# Tuning a minibinder for a Cryptosporangium primase/polymerase

The target is a bifunctional DNA primase/polymerase family protein from Cryptosporangium, possibly a single domain of it.

Target sequence: MASLARAAHEYLVAGWPVLPGAYWSPQTCTYRCGRPGCDNGSPHPVDRGVPGRCGQRVPLRSIAADEVGQWWNDRGFNLIMPTGGPGATVVEGPARFVAAIEARLADDGCPLAPVLALPTGERQLFSAPIPVDDELWLATAMGGATLHGDGGWVTLPPSIVSGGRLRWERAPETIGWRLPPATAVRTALRAVLDPGRAAA

The site centres on a largely hydrophobic helical stretch of the target that includes Trp137, Leu138, Ala139 and Met142.

Starting minibinder, 77 residues: FLEFLRSLAGSSPEEAEELVEEEFGPRLLAIVDRFVSGEVEWTVKNMLRVIKKEKLSRDDGEAVAKITHVLRRLQAQ

This is the structural model for those sequences.
Amino acid sequence: MASLARAAHEYLVAGWPVLPGAYWSPQTCTYRCGRPGCDNGSPHPVDRGVPGRCGQRVPLRSIAADEVGQWWNDRGFNLIMPTGGPGATVVEGPARFVAAIEARLADDGCPLAPVLALPTGERQLFSAPIPVDDELWLATAMGGATLHGDGGWVTLPPSIVSGGRLRWERAPETIGWRLPPATAVRTALRAVLDPGRAAA
Amino acid sequence: FLEFLRSLAGSSPEEAEELVEEEFGPRLLAIVDRFVSGEVEWTVKNMLRVIKKEKLSRDDGEAVAKITHVLRRLQAQ
Repeated sequence: MASLARAAHEYLVAGWPVLPGAYWSPQTCTYRCGRPGCDNGSPHPVDRGVPGRCGQRVPLRSIAADEVGQWWNDRGFNLIMPTGGPGATVVEGPARFVAAIEARLADDGCPLAPVLALPTGERQLFSAPIPVDDELWLATAMGGATLHGDGGWVTLPPSIVSGGRLRWERAPETIGWRLPPATAVRTALRAVLDPGRAAA
Repeated sequence: FLEFLRSLAGSSPEEAEELVEEEFGPRLLAIVDRFVSGEVEWTVKNMLRVIKKEKLSRDDGEAVAKITHVLRRLQAQ
């Protein structure tokens, strides 16, 4: 709990939106939000203003830095970041897919991206907010990856999920909390999704 | 859903059709069939057009994700 609270504060001070999410219970192999009958099955967002049902649509609004102690006082809630503006867009996919995006960003001289390693072996690359239209979203899904934008959320280290503890492969503090530009990431993403178009 | 995908990979064409219908219903099965049969090429443009015609959106993201996962698996065979 102290490490989660410390991390939450660091993310918030850096300008990342944060809210509490359901925690993983290894005893029951379920996520718990503290509400009776919680059966959502994910580290879903938790909001003090939405009593009763878990798994209902919770407003994805950041807490303030001075609220951290209230949430992480007695429970190990997961750290949730709402994706899109004003936060970050997250590109999630196989490690090779994310590595290909990173390589293209490096060729363009862009800042390094924070990269989160999921217990599944997949990776999440964090970008300055990308305006996500239906075409880009669908192209990403058809390519076997996921684009987390407005209305979405991701879980942040050092949160614990059903596969284990989340870890940064490239932690944001080691790169000064910078995010690669949205246009560069969008271009790299499109190139990885359709490498054959360049052959013309 | 993972268990569904495993069942689909091991199925005959007739069994696969039944599994898709049970998981999605006849409307979404019809969408899958159009792409699998080759009636419509599975491209971003065509998939987007079909999704919009069926009034699916990002709010129906789980359904669209399931369709894309099924099509990816079937097209890779």

The binder meets this site with loop residue Trp42, helix 4 (Val44, Met47, Leu48, Ile51) and helix 5 (Arg58, Val64, Thr68, Arg72). All structures and binding effects described here are computed, and none has been measured. Each mutant is made from, and compared with, the best design so far.

## R58K

What happens when lysine replaces Arg58 in the binder's helix 5?

Prediction: R58K is expected to help greatly and is carried forward. Arginine forms a salt bridge with target Asp134 and a hydrogen bond to the Val132 backbone, and lies against Trp137. Lysine keeps only the Trp137 contact. The binder shifts, bringing its Ala65 against target Ala141 and Met142 and its Lys66 against Ala141, while its Val64, Thr68 and Arg72 lose contacts. The new seating may outweigh the lost polar bonds.

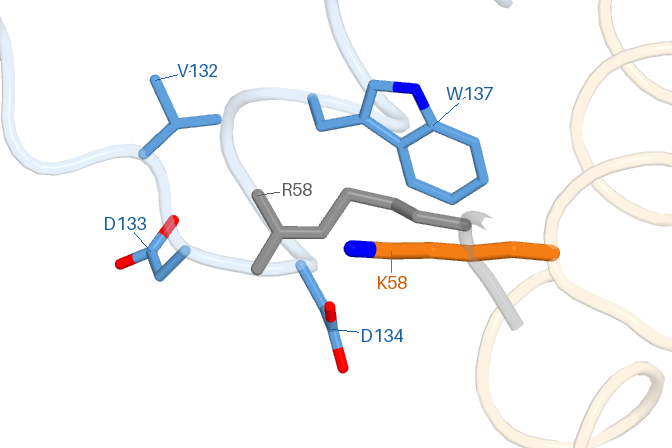
R58K near target Val132, Asp134 and Trp137, with the old side chain gray, the new one orange and target residues blue. Each close-up shows one of several predicted models, with close polar atoms joined by dashes; the discussion ignores those that don't recur across predictions.

## V44I

How does isoleucine fare in place of Val44 in helix 4?

Prediction: V44I is predicted to bind far worse. Valine nestles against target Glu135, Ala139 and Met142, whereas the mutant cannot be placed reliably. There may be no room for an extra carbon.

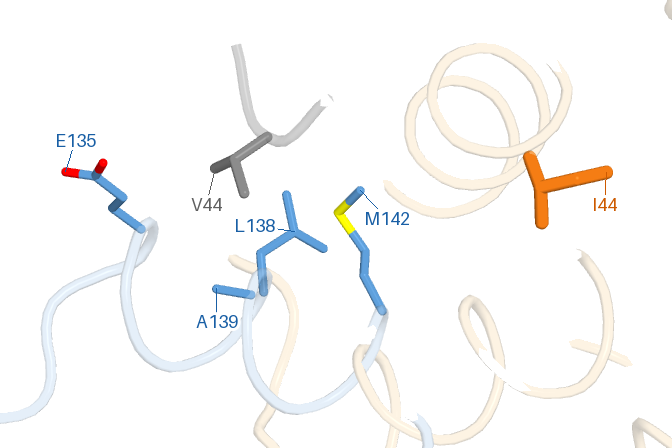
V44I overlaid on the earlier pose, beside target Glu135, Leu138, Ala139 and Met142.

## E62D

Does shortening Glu62 in helix 5 matter?

Prediction: E62D makes little difference and is not kept. Glutamate rests against target Trp137, while aspartate only grazes Trp137 and Ala141, suggesting that this contact contributes little.

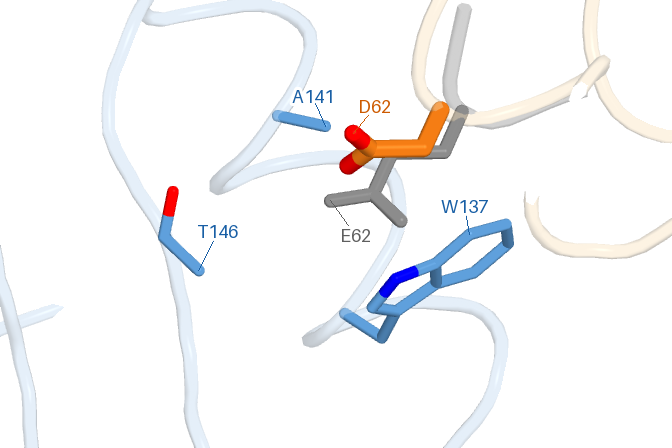
E62D with target Trp137, Ala141 and Thr146.

## W42Y

What does tyrosine do in place of the binder's loop residue Trp42?

Prediction: W42Y is expected to bind about equally well, so tryptophan stays. Both rings contact target Met142, and tyrosine adds a hydrogen bond to its backbone, perhaps offsetting the smaller ring surface.

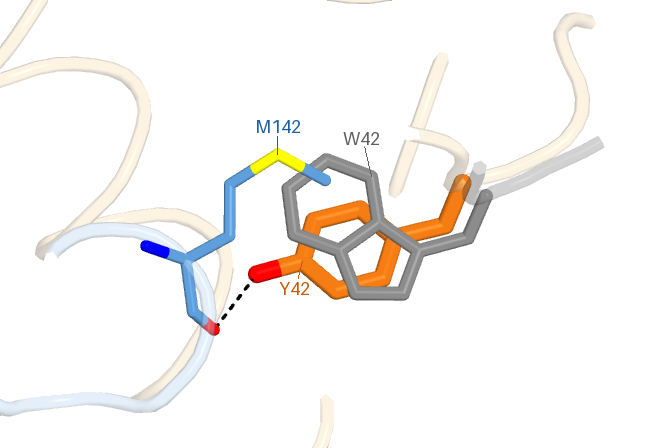
W42Y beside target Met142.

## V44E/G61W/E62L

What follows from adding a charge to helix 4 and hydrophobic groups to helix 5?

Prediction: The calculation strongly disfavors V44E/G61W/E62L. The binder adopts a different pose, with its Trp61 on target Leu138 and its Leu62 on target Asp134 instead of Trp137. Binder Glu44 merely brushes target Met142. A charge may suit valine's snug site poorly, but the three effects cannot be separated.

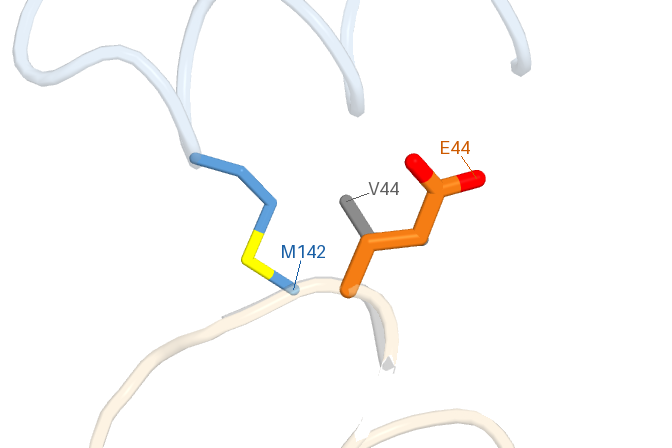
V44E near target Met142, with the old binder overlaid on the new pose.

## F1M

Does methionine at the binder's N-terminus change anything?

Prediction: F1M is predicted to bind better and joins the best design so far. Neither residue touches the target consistently, so the contacts do not explain the gain.

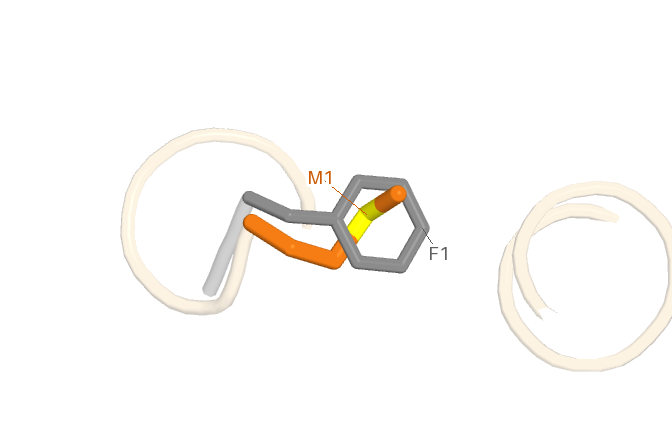
F1M, with no target residue close enough to draw.

## K58R/A65G/H69D

How does helix 5 respond to these mutations together?

Prediction: K58R/A65G/H69D is expected to hurt badly. Binder Arg58 still meets target Trp137, but Gly65 hardly reaches target Ala141 and Met142. Binder Asp69 touches target Met142 yet loses histidine's hydrogen bond to that backbone and its contacts with Gly143 and Gly144. New contacts from binder Leu2 and Glu62 do not compensate. Thinner packing is a plausible cause, and glycine may also loosen the helix.

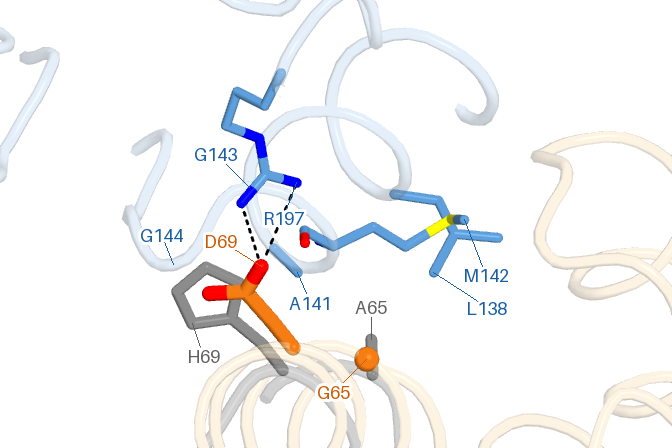
H69D and A65G with target Leu138, Ala141, Met142, Gly143 and Gly144.

## R6K

What if Arg6 in helix 1 becomes lysine?

Prediction: R6K leaves computed binding about the same and is not adopted. Contact with target Thr120 fades at this position while binder Leu2 picks it up, possibly an even trade.

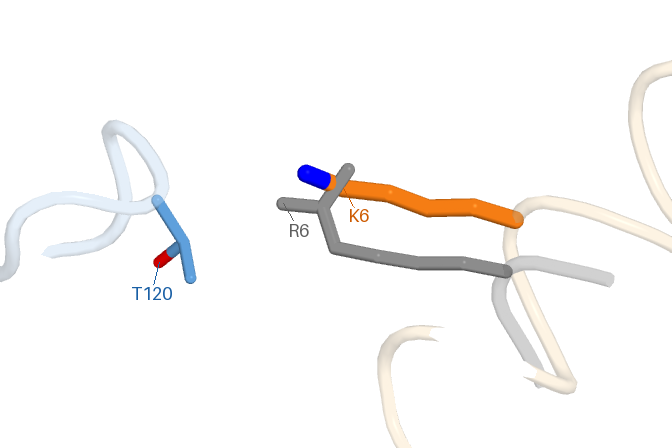
R6K beside target Thr120.

## A65V

What does enlarging Ala65 in helix 5 do?

Prediction: A65V is heavily disfavored by the calculation. Valine still meets target Ala141 and Met142, but binder Lys58, Lys66 and His69 lose their packing against target Trp137, Ala141 and Met142, respectively. The branched side chain probably wedges the helix away.

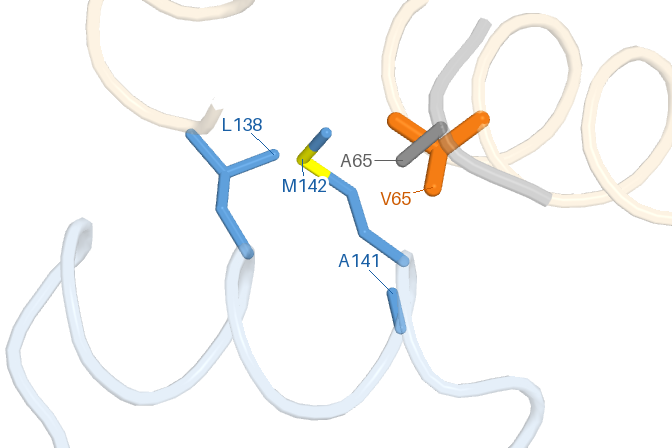
A65V with target Leu138, Ala141 and Met142.

## L2F/V44A/E62D

How does a ring in helix 1 combine with shorter side chains in helices 4 and 5?

Prediction: L2F/V44A/E62D is predicted to bind much worse. Of valine's target partners, Ala44 retains only Ala139. Binder Asp62 has no lasting contact, and Phe2 skims target Gly41 instead of Glu122. The pose shifts, engaging binder Val64 and Thr68 but releasing Ala65. Since E62D alone is neutral, suspicion falls on the other mutations or the combination.

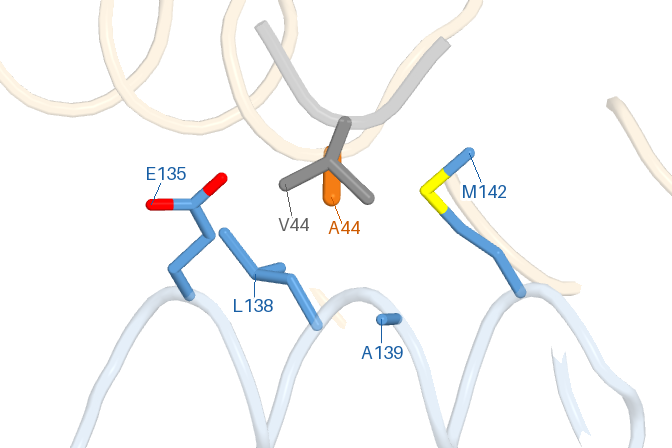
V44A with target Glu135, Leu138, Ala139 and Met142.

## R6H/W42Y/H69Y

What comes of new rings in helix 1, the loop and helix 5?

Prediction: The calculation favors R6H/W42Y/H69Y, and all three are carried forward. Binder His6 trades contact with target Thr120 for a hydrogen bond to Glu122, while binder Leu2 settles against Thr120. Binder Tyr42 hydrogen-bonds to the target's Met142 backbone. Binder Tyr69 loses histidine's bond to that backbone but still covers target Met142, Gly143 and Gly144. W42Y alone is neutral, and no single mutation can take the credit.

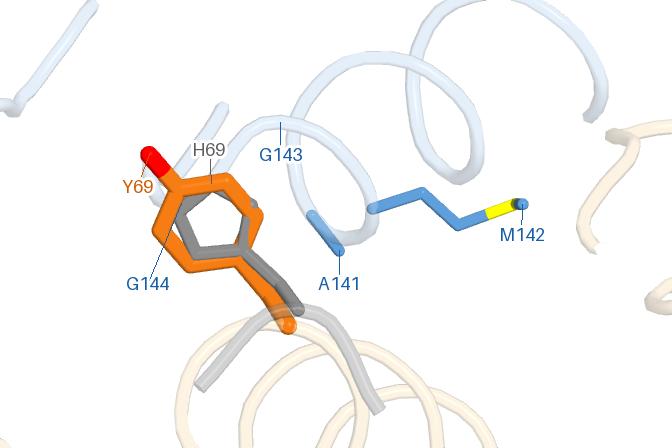
H69Y with target Ala141, Met142, Gly143 and Gly144.

## T68S

Does removing a methyl group from Thr68 in helix 5 matter?

Prediction: T68S is expected neither to help nor to hurt, and threonine stays. In this pose, neither side chain holds a contact with the target.

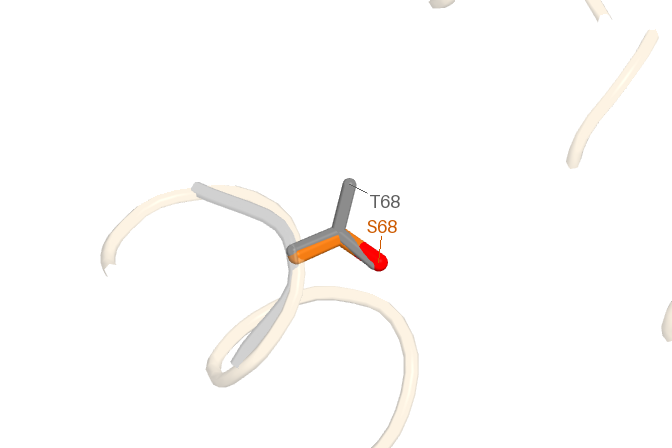
T68S, with no target residue near enough to show.

## L2V

What happens when Leu2 in helix 1 shrinks to valine?

Prediction: With L2V, modelled binding is essentially unchanged, so leucine remains. Valine only grazes target Thr120 and Glu122, where leucine sits closely, and binder His6 loses its hydrogen bond to Glu122. These contacts therefore seem dispensable.

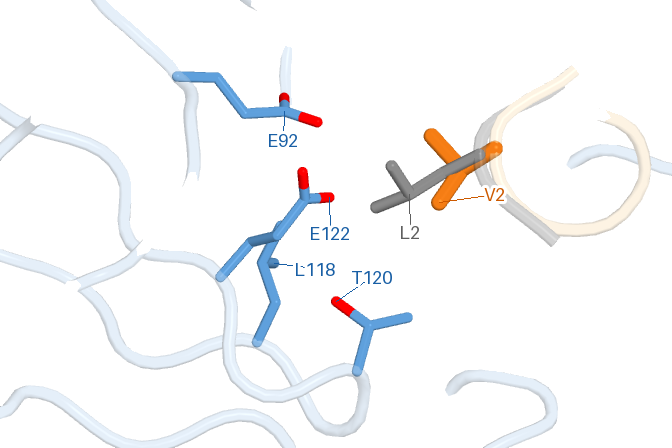
L2V with target Glu92, Leu118, Thr120 and Glu122.

## K66Y

How does tyrosine compare with Lys66 in helix 5?

Prediction: K66Y is expected to hurt considerably. The ring keeps contact with target Ala141 and adds Gly144 and Ala145, but lysine's hydrogen bond to Thr146 disappears. Binder Leu2 also loses its contacts. A flexible side chain with a charged tip may suit this edge better.

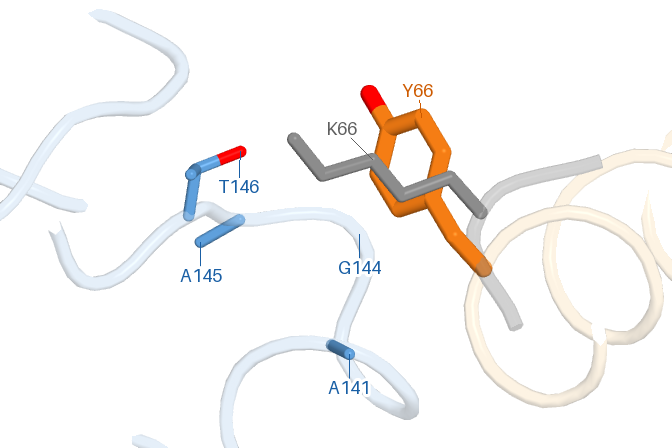
K66Y with target Ala141, Gly144, Ala145 and Thr146.

## K58I

What if Lys58 in helix 5 becomes hydrophobic?

Prediction: K58I is predicted to bind far worse. Isoleucine touches target Asp134 as well as Trp137, but the pose shifts, breaking the links from binder Leu2 and His6 to target Thr120 and Glu122. A branched, nonpolar group may sit poorly beside the acidic Asp134.

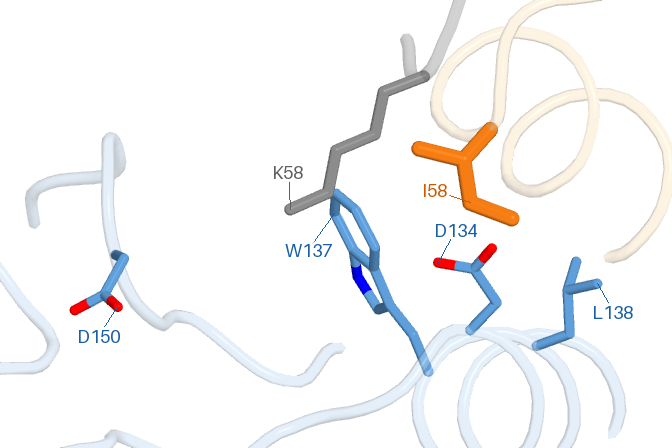
K58I with target Asp134, Trp137, Leu138 and Asp150.

## M47G

What follows from removing the side chain of Met47 in helix 4?

Prediction: The calculation strongly disfavors M47G. Methionine lies across target Leu138 and Met142, and without it no dependable binding arrangement emerges. Lost hydrophobic packing and a less stable helix could both contribute.

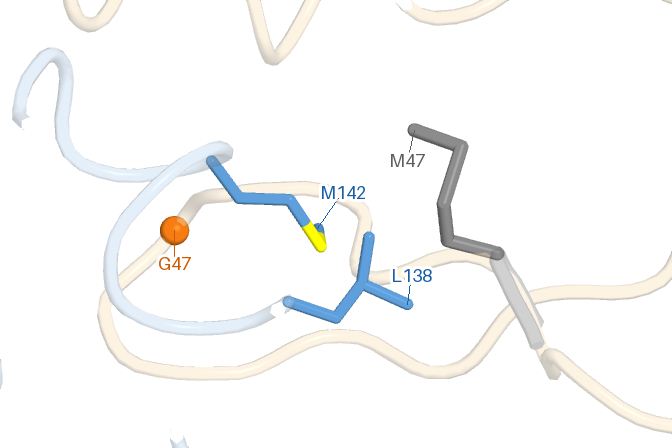
M47G overlaid on the earlier pose, beside target Leu138 and Met142.

## The resulting design

The best design overall carries F1M/R6H/W42Y/R58K/H69Y. It is predicted to bind far better than the starting design, with a confidently modelled interface.

Final sequence: MLEFLHSLAGSSPEEAEELVEEEFGPRLLAIVDRFVSGEVEYTVKNMLRVIKKEKLSKDDGEAVAKITYVLRRLQAQ

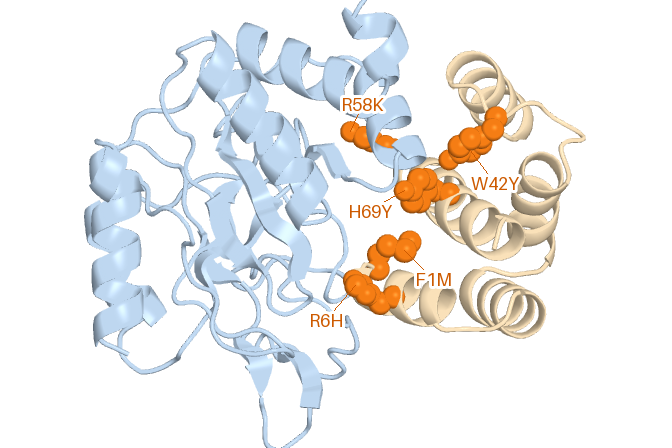
The final complex, with the target pale blue, the binder pale orange and side chains that differ from the start as orange spheres.

## What this target wants from a binder

The predictions favor hydrophobic cover over target Leu138, Ala139 and Met142, supplied by binder Val44, Met47, Leu48 and Ile51. They also favor rings at binder positions 42 and 69 around target Met142, and a small alanine at 65 against target Ala141. Lysine is the preferred residue among those tried at binder position 58, alongside target Trp137, and at 66, reaching target Thr146. Binder positions 2, 6, 62 and 68 tolerate conservative changes, and methionine at 1 is favored for reasons the contacts do not reveal.

The calculations argue against extra bulk at binder positions 44 and 65, glycine at 47, isoleucine at 58 and tyrosine at 66. Acidic residues at 44 or 69 and smaller ones at 44 or 65 also look risky, though they appear only in combinations. Overall, a close fit against the target helix seems to matter more than the number of polar bonds.